The target was the bacterial phosphoribosylformylglycinamidine synthase subunit PurS.

Target sequence: MARVVVHVMPKAEILDPQGQAIVGALGRLGHAGVSDVRQGKRFELEVDDSIDDDTLAQIAESLLANTVIEDWSISREPQ

Starting nanobody, numbered sequentially along the chain: QVQLVESGGGMVQPGGSLRLSCAASGFTFSDEFMSWVRRAPGKGPEWVSTISSSGDYMSYADSVKGRFTISRDNAKNTLYLQMNSLKPEDTALYYCATSTGTGLDAMQHWGQGTQVTVSS

Co-folded model of the target and the binder:
């Protein structure tokens, strides 16, 4: 078995309402040095050692990311 | 060390076509996702396309879908971008990159770029 991490982040041009709310709250609390906040998703997969990159990319594209508004990246963790 | 050398850029009229190549060395090319990224004059980088290590998975930015085709030849350690129906807004420095996915955050090693200029 191997561990794969998939990070999913909103595309740079896509509004992140929760990030915008956090920026506003930080300003009210006096943290003016934070000008942007963007949040994403981290998925940790336990997979067979034989799983290929095409399969991982298809999982990320079809199930983990909404590719209209998000980007994904895959990392295989060393064992 | 990783080396990526792009070629095939040039000047072309709107509606024209170009095929970019990227010669790769210094790593196991067939193990890596590969991407094209472009930088238009006065603008930040824009992800264009990503291809999986086998070449069977391909993804494109909305701005180029239907016009550009990414491909690779793992026997020749070469990445390609076929660009058809070129528009003035495609004018940019085009980079080859190793990647782990889509978007700029997934790009790891970059080439020097090849210039594409689309004008009448």
């Amino acid at each position: 078995m191997a561990r794969v991490v998939v990070h999913v982040m909103p595309k740079a041009e896509i509004l992140d309402p929760q990030g915008q709310a956090i920026v506003g709250a930080l300003g009210r609390l006096g943290h003016a040095g934070v000008s942007d906040v963007r949040q994403g998703k981290r998925f940790e997969l336990e997979v067979d050692d034989s799983i290929d990159d095409d399969t991982l990319a298809q999982i990320a594209e079809s199930l983990l990311a909404n590719t209209v508004i998000e980007d994904w990246s895959i990392s295989r963790e060393p064992q | 060390q990783v080396q990526l050398v792009e070629s095939g850029g040039g000047m072309v009229q709107p509606g024209g076509s170009l095929r970019l190549s990227c010669a790769a060395s210094g790593f196991t090319f067939s193990d890596e996702f590969m991407s094209w990224v472009r930088r238009a004059p006065g603008k930040g980088p824009e992800w264009v396309s990503t291809i999986s290590s086998s070449g069977d998975y391909m993804s494109y930015a909305d701005s180029v879908k239907g016009r550009f085709t990414i491909s690779r030849d793992n026997a020749k350690n070469t990445l390609y971008l076929q660009m058809n129906s070129l528009k003035p807004e495609d004018t940019a420095l085009y980079y080859c990159a190793t990647s782990t996915g889509t978007g700029l955050d997934a790009m790891q090693h970059w080439g020097q770029g090849t210039q594409v200029t689309v004008s009448s």

All structures and binding changes described here were computed by a predictive model rather than measured.

The first mutant combined G101D and G103D in the binder's CDR3, and the predicted outcome for engagement of PurS was a large loss. Gly101 had only grazed target Trp72 and Ser73, and Gly103 target Asp71. With both aspartates present, the model could not place the nanobody reliably. Crowding or repulsion from Asp71 was plausible, but the two mutations were not separated.

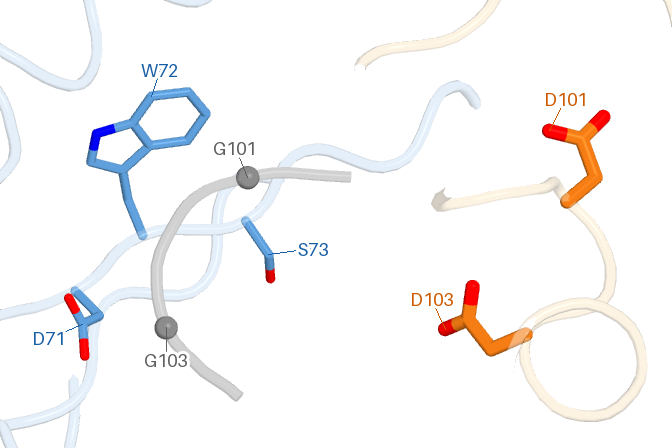
G101D and G103D are laid onto the earlier design's pose near Asp71, Trp72 and Ser73, with old side chains in gray, new ones in orange and target residues in blue. Throughout, dashed lines are the polar contacts of just the one model drawn; some don't hold up in repeat predictions, and the text doesn't count them.

Next came T102L, also in CDR3, and predicted affinity worsened sharply. Thr102 had packed against target Trp72, hydrogen-bonded to its backbone and formed a further bond to target Asp71. The leucine mutant had no dependable binding mode, suggesting that this site was ill suited to a larger side chain without a hydroxyl.

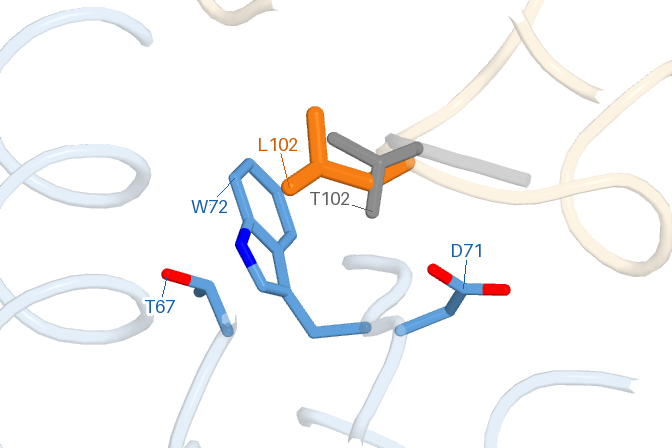
T102L is shown with target Thr67, Asp71 and Trp72.

Following T100S, the modelled complex was about as stable as before, and the baseline kept its threonine. Both residues made the same backbone hydrogen bond with Ile74, in a target strand. That bond needed no side chain, which may explain why the methyl group was dispensable.

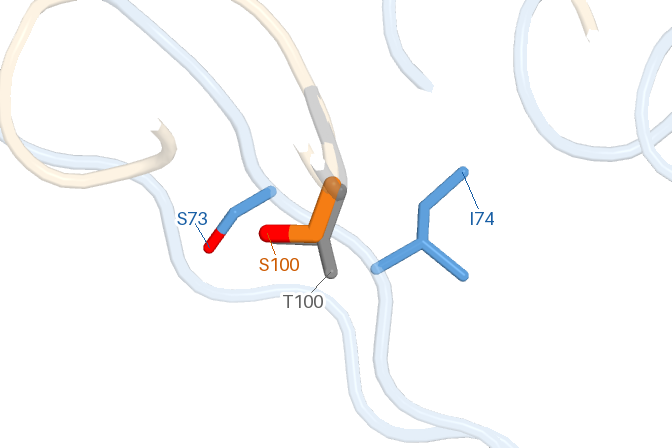
T100S is shown beside target Ser73 and Ile74.

For M58T with D105R, the affinity prediction went up, and this mutant became the baseline. Binder position 58, in CDR2, had no persistent contact before or after. In CDR3, Asp105 had also lacked one, whereas Arg105 lay against target Met9 and hydrogen-bonded to the backbone of Pro10, despite the nearby positive charge of target Arg38. Arginine's reach offered a plausible explanation, although neither mutation was tested alone.

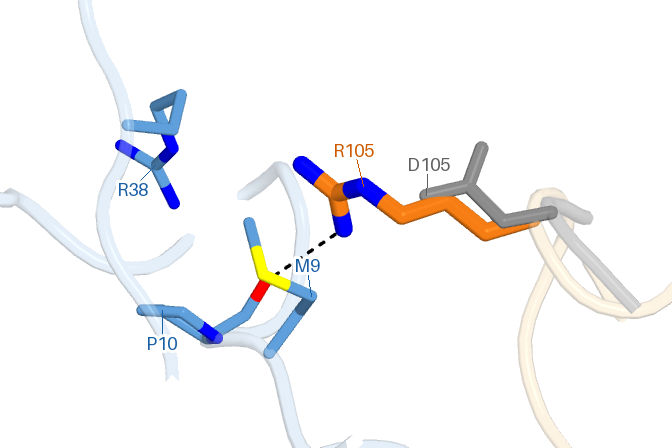
D105R is shown with target Met9, Pro10 and Arg38.

Of the baseline and the G101W mutant, the better predicted binder was by far the baseline. Glycine's light touch on target Trp72 and Ser73 gave way to a complex with no reliable arrangement. The loop probably passed too close to the target strand to admit an indole ring, or needed glycine's backbone freedom.

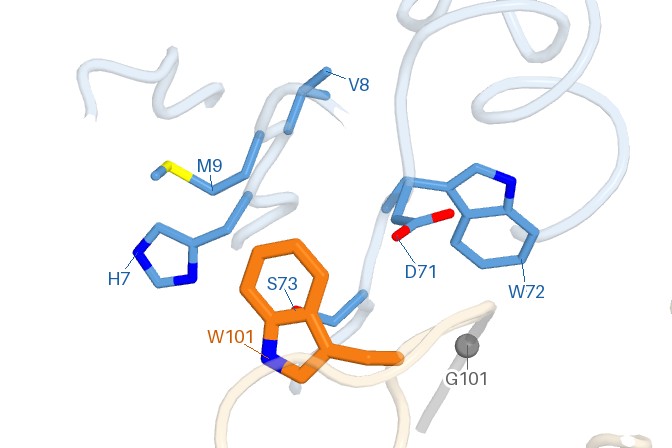
G101W is shown among target His7, Val8, Met9, Asp71, Trp72 and Ser73.

With R105Y, modelled binding moved neither appreciably up nor down, so arginine stayed. Tyr105 packed against target Met9 and Ser73, giving up the bond to Pro10 but escaping the like charge of Arg38, while binder Thr102 gained packing against target Asp71. These changes may have cancelled, with Met9 packing as the common feature.

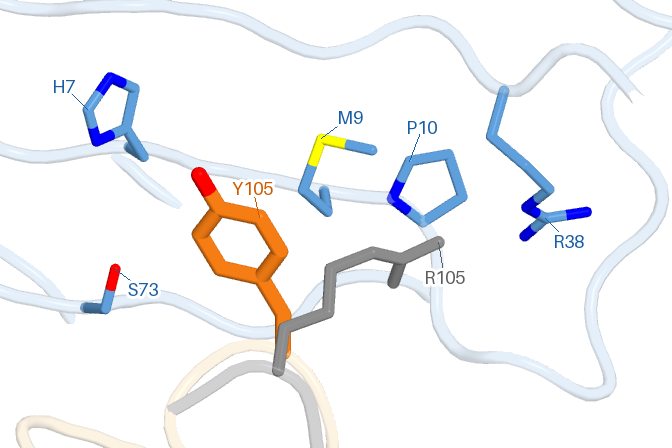
R105Y is shown with target His7, Met9, Pro10, Arg38 and Ser73.

The outcome of F33Y, in CDR1, was a predicted loss of engagement. Tyrosine retained the phenylalanine's packing against target Asp53, Ala57 and Trp72 and added a hydrogen bond to the Asp53 backbone. Binder Ser53 also gained a bond to that aspartate. These contacts did not explain the decline.

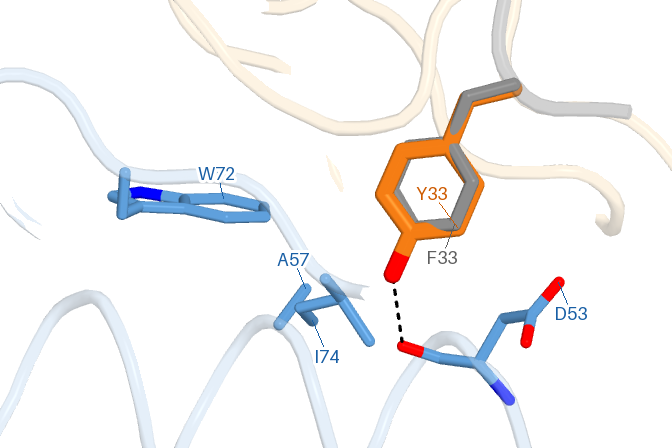
F33Y is shown with target Asp53, Ala57, Trp72 and Ile74.

T100I was tried next, and computed affinity worsened. Ile100 preserved the backbone bond with target Ile74 and added packing against Ser73. Since serine had been tolerated, the position seemed to prefer a small polar residue to extra hydrocarbon.

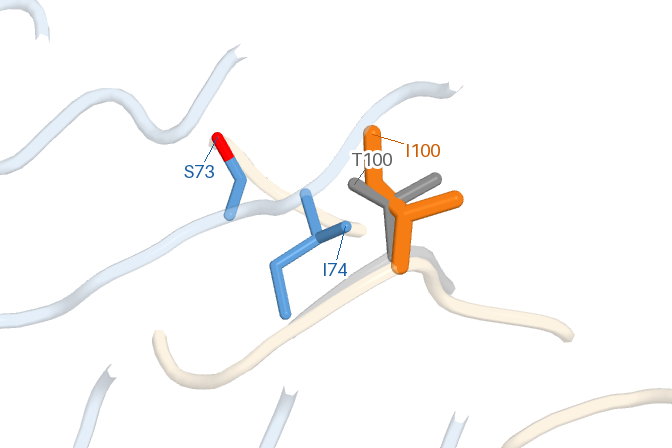
T100I is shown beside target Ser73 and Ile74.

Following T100L, the complex was predicted to be less stable. Leucine also kept the backbone bond, and it packed against target Asp53 and Ile74. However, binder Phe33 exchanged its contact with target Trp72 for one with Asp54, and binder Ser52 lost its bond to Asp54. The extra bulk apparently shifted the interface, at a cost not repaid by relief of the charge conflict between binder Asp56 and target Asp54.

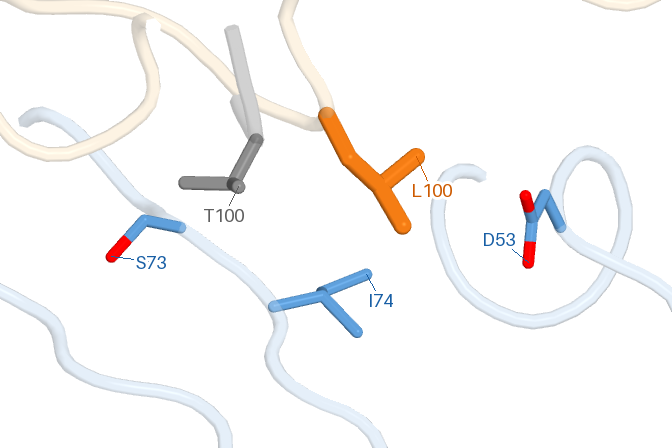
T100L is shown with target Asp53, Ser73 and Ile74.

For Y57F, in CDR2, the affinity prediction rose, and the mutation was carried forward. Tyr57 had rested on Ala57 and Glu61 of the target helix and on target Trp72. Phe57 kept these partners and added Gln58. Binder Ser59 gained a hydrogen bond to Glu61, while Thr102 lost its bond to target Asp71. Removing the hydroxyl may have let the ring settle more closely against the helix.

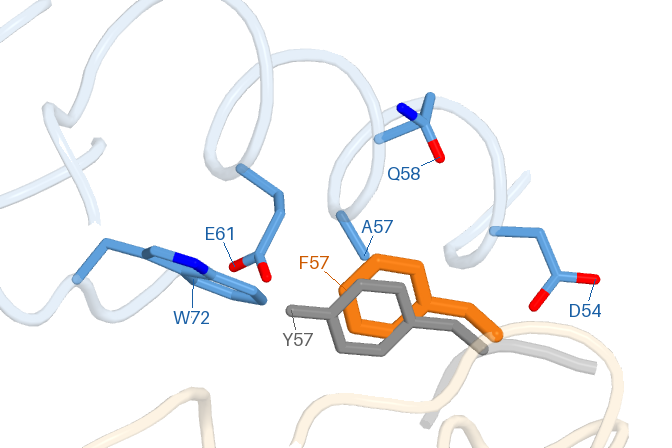
Y57F is shown with target Asp54, Ala57, Gln58, Glu61 and Trp72.

Between the baseline and the D56G mutant, the better predicted binder was the mutant, which became the new baseline. Asp56 had held a CDR2 carboxylate close to that of target Asp54. Glycine merely brushed that residue, and binder Ser53 gained a hydrogen bond to target Asp53. Relief of repulsion was the simplest reading, although a more flexible turn could also have helped.

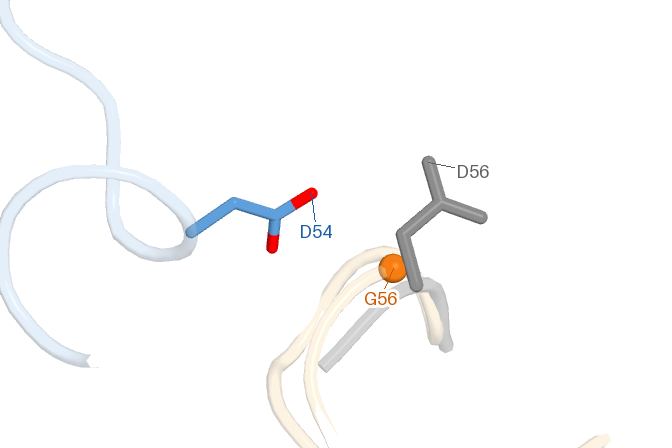
D56G is shown beside target Asp54.

After T102K, modelled binding moved downward. Lysine formed a salt bridge with target Glu61 and retained both packing and backbone pairing with Trp72, but it lacked threonine's additional bond to the Trp72 backbone. An ion pair on a long, flexible side chain was apparently a poor exchange for threonine's compact fit.

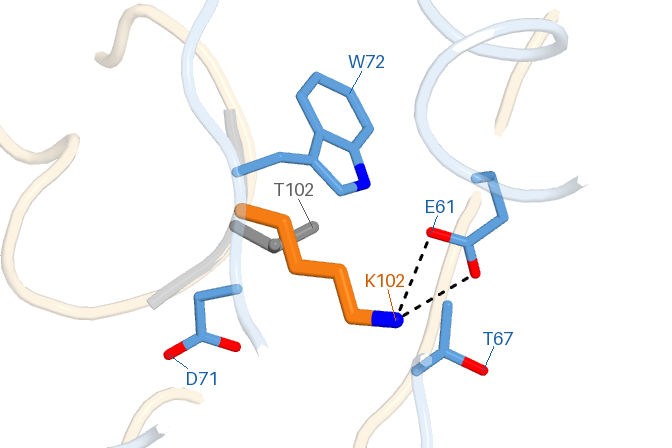
T102K is shown with target Glu61, Thr67, Asp71 and Trp72.

The joint outcome of S54D and G103A was a loss in predicted engagement. In CDR2, the hydrogen bond from binder Ser54 to target Asp54 was replaced by a close approach of negative charges. In CDR3, Ala103 packed against target Asp71 and paired with the Trp72 backbone, while binder Arg105 left target Arg38 for a salt bridge with Asp71. The repulsion looked the likelier cause, but the alanine could not be excluded.

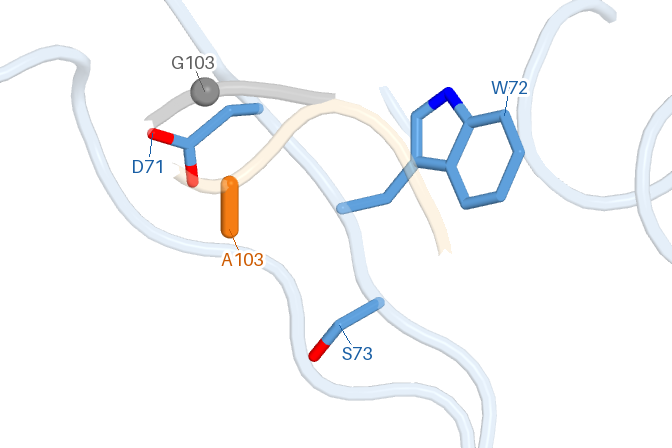
G103A is shown with target Asp71, Trp72 and Ser73.

Another mutant paired T102S with R105N, and predicted affinity worsened. Ser102 still packed and paired with target Trp72, but threonine's additional bond to that backbone gave way to one with the side chain. Asn105 kept the bond to target Pro10 and engaged Asp71, as did the backbone of binder Leu104, but the packing on target Met9 was gone. Either loss might have outweighed the new polar contacts.

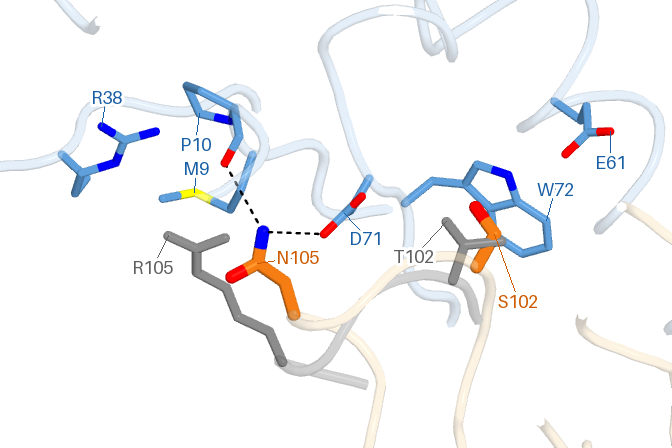
R105N and T102S are shown with target Met9, Pro10, Arg38, Glu61, Asp71 and Trp72.

Following G101M, the modelled complex was far less stable. Where glycine had skimmed target Trp72 and Ser73, methionine left the nanobody's placement uncertain. A flexible side chain thus fared much as the rigid tryptophan had, strengthening the inference that this position depended on glycine's small size or backbone geometry.

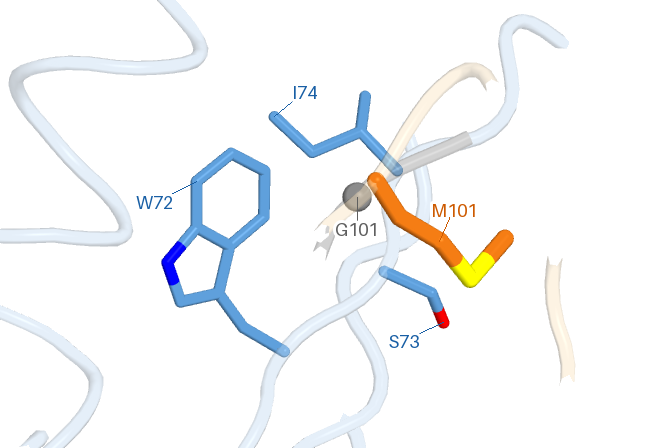
G101M is shown with target Trp72, Ser73 and Ile74.

For G103H, the affinity prediction fell. In place of glycine's slight contact with target Asp71, histidine packed against Asp71 and Met9 and paired with the Trp72 backbone. Binder Arg105, however, lost its contacts with target Met9 and Pro10 and moved away from Arg38. The ring seemed to have won its place by displacing a useful neighbour.

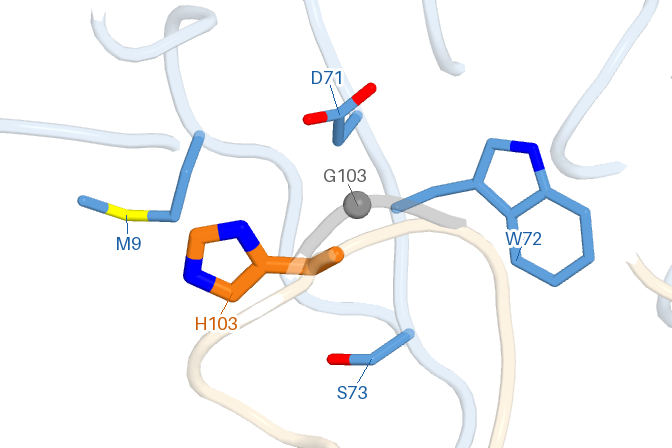
G103H is shown with target Met9, Asp71, Trp72 and Ser73.

Of the baseline and the S52K mutant, the baseline was predicted to bind far better. Ser52, in CDR2, had hydrogen-bonded to target Asp54. Lysine packed against both Asp53 and Asp54 and formed a salt bridge with Asp53. Around it in the binder, Ser53 switched its bond from Asp53 to Asp54, Ser54 lost its bond to Asp54, and Phe33 lost its packing on Asp53. Complementary charge apparently could not compensate for disturbing this network.

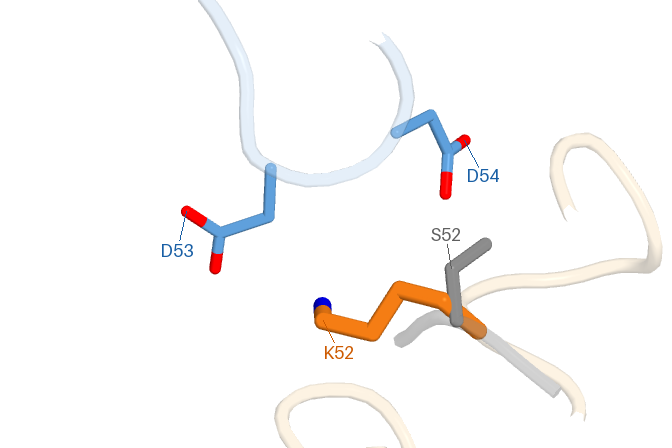
S52K is shown with target Asp53 and Asp54.

The best design overall carried Y57F, D56G and the pair M58T and D105R. It was predicted to bind far better than the starting nanobody, and its interface was modelled with confidence.

Final sequence: QVQLVESGGGMVQPGGSLRLSCAASGFTFSDEFMSWVRRAPGKGPEWVSTISSSGGFTSYADSVKGRFTISRDNAKNTLYLQMNSLKPEDTALYYCATSTGTGLRAMQHWGQGTQVTVSS

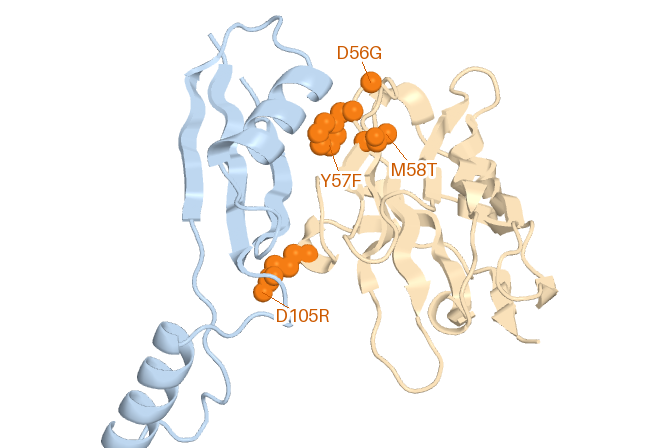
The whole final complex is shown with the target in pale blue, the binder in pale orange and the side chains that differ from the start as orange spheres.

Against the acidic helix of PurS, the predictions favored aromatic packing and short, neutral hydrogen-bond donors. Binder Phe33 and Phe57 both rested on target Ala57 and Trp72, and phenylalanine was preferred to tyrosine at each position. Binder Ser52, Ser53 and Ser54 engaged target Asp53 and Asp54, while Ser59 reached Glu61. Acidic side chains near Asp54 were best avoided, as the preference for glycine at binder position 56 suggested, and so was a long lysine at position 52.

Along the target strand from Asp71 to Ile74, the predictions favored a compact CDR3 held by backbone hydrogen bonds: threonine or serine at position 100, glycine at 101, threonine at 102 and, on less decisive evidence, glycine at 103. Binder position 105 accepted arginine or tyrosine, both long enough to pack on target Met9. Added bulk at positions 100 to 103 was disfavored, even where it brought new contacts.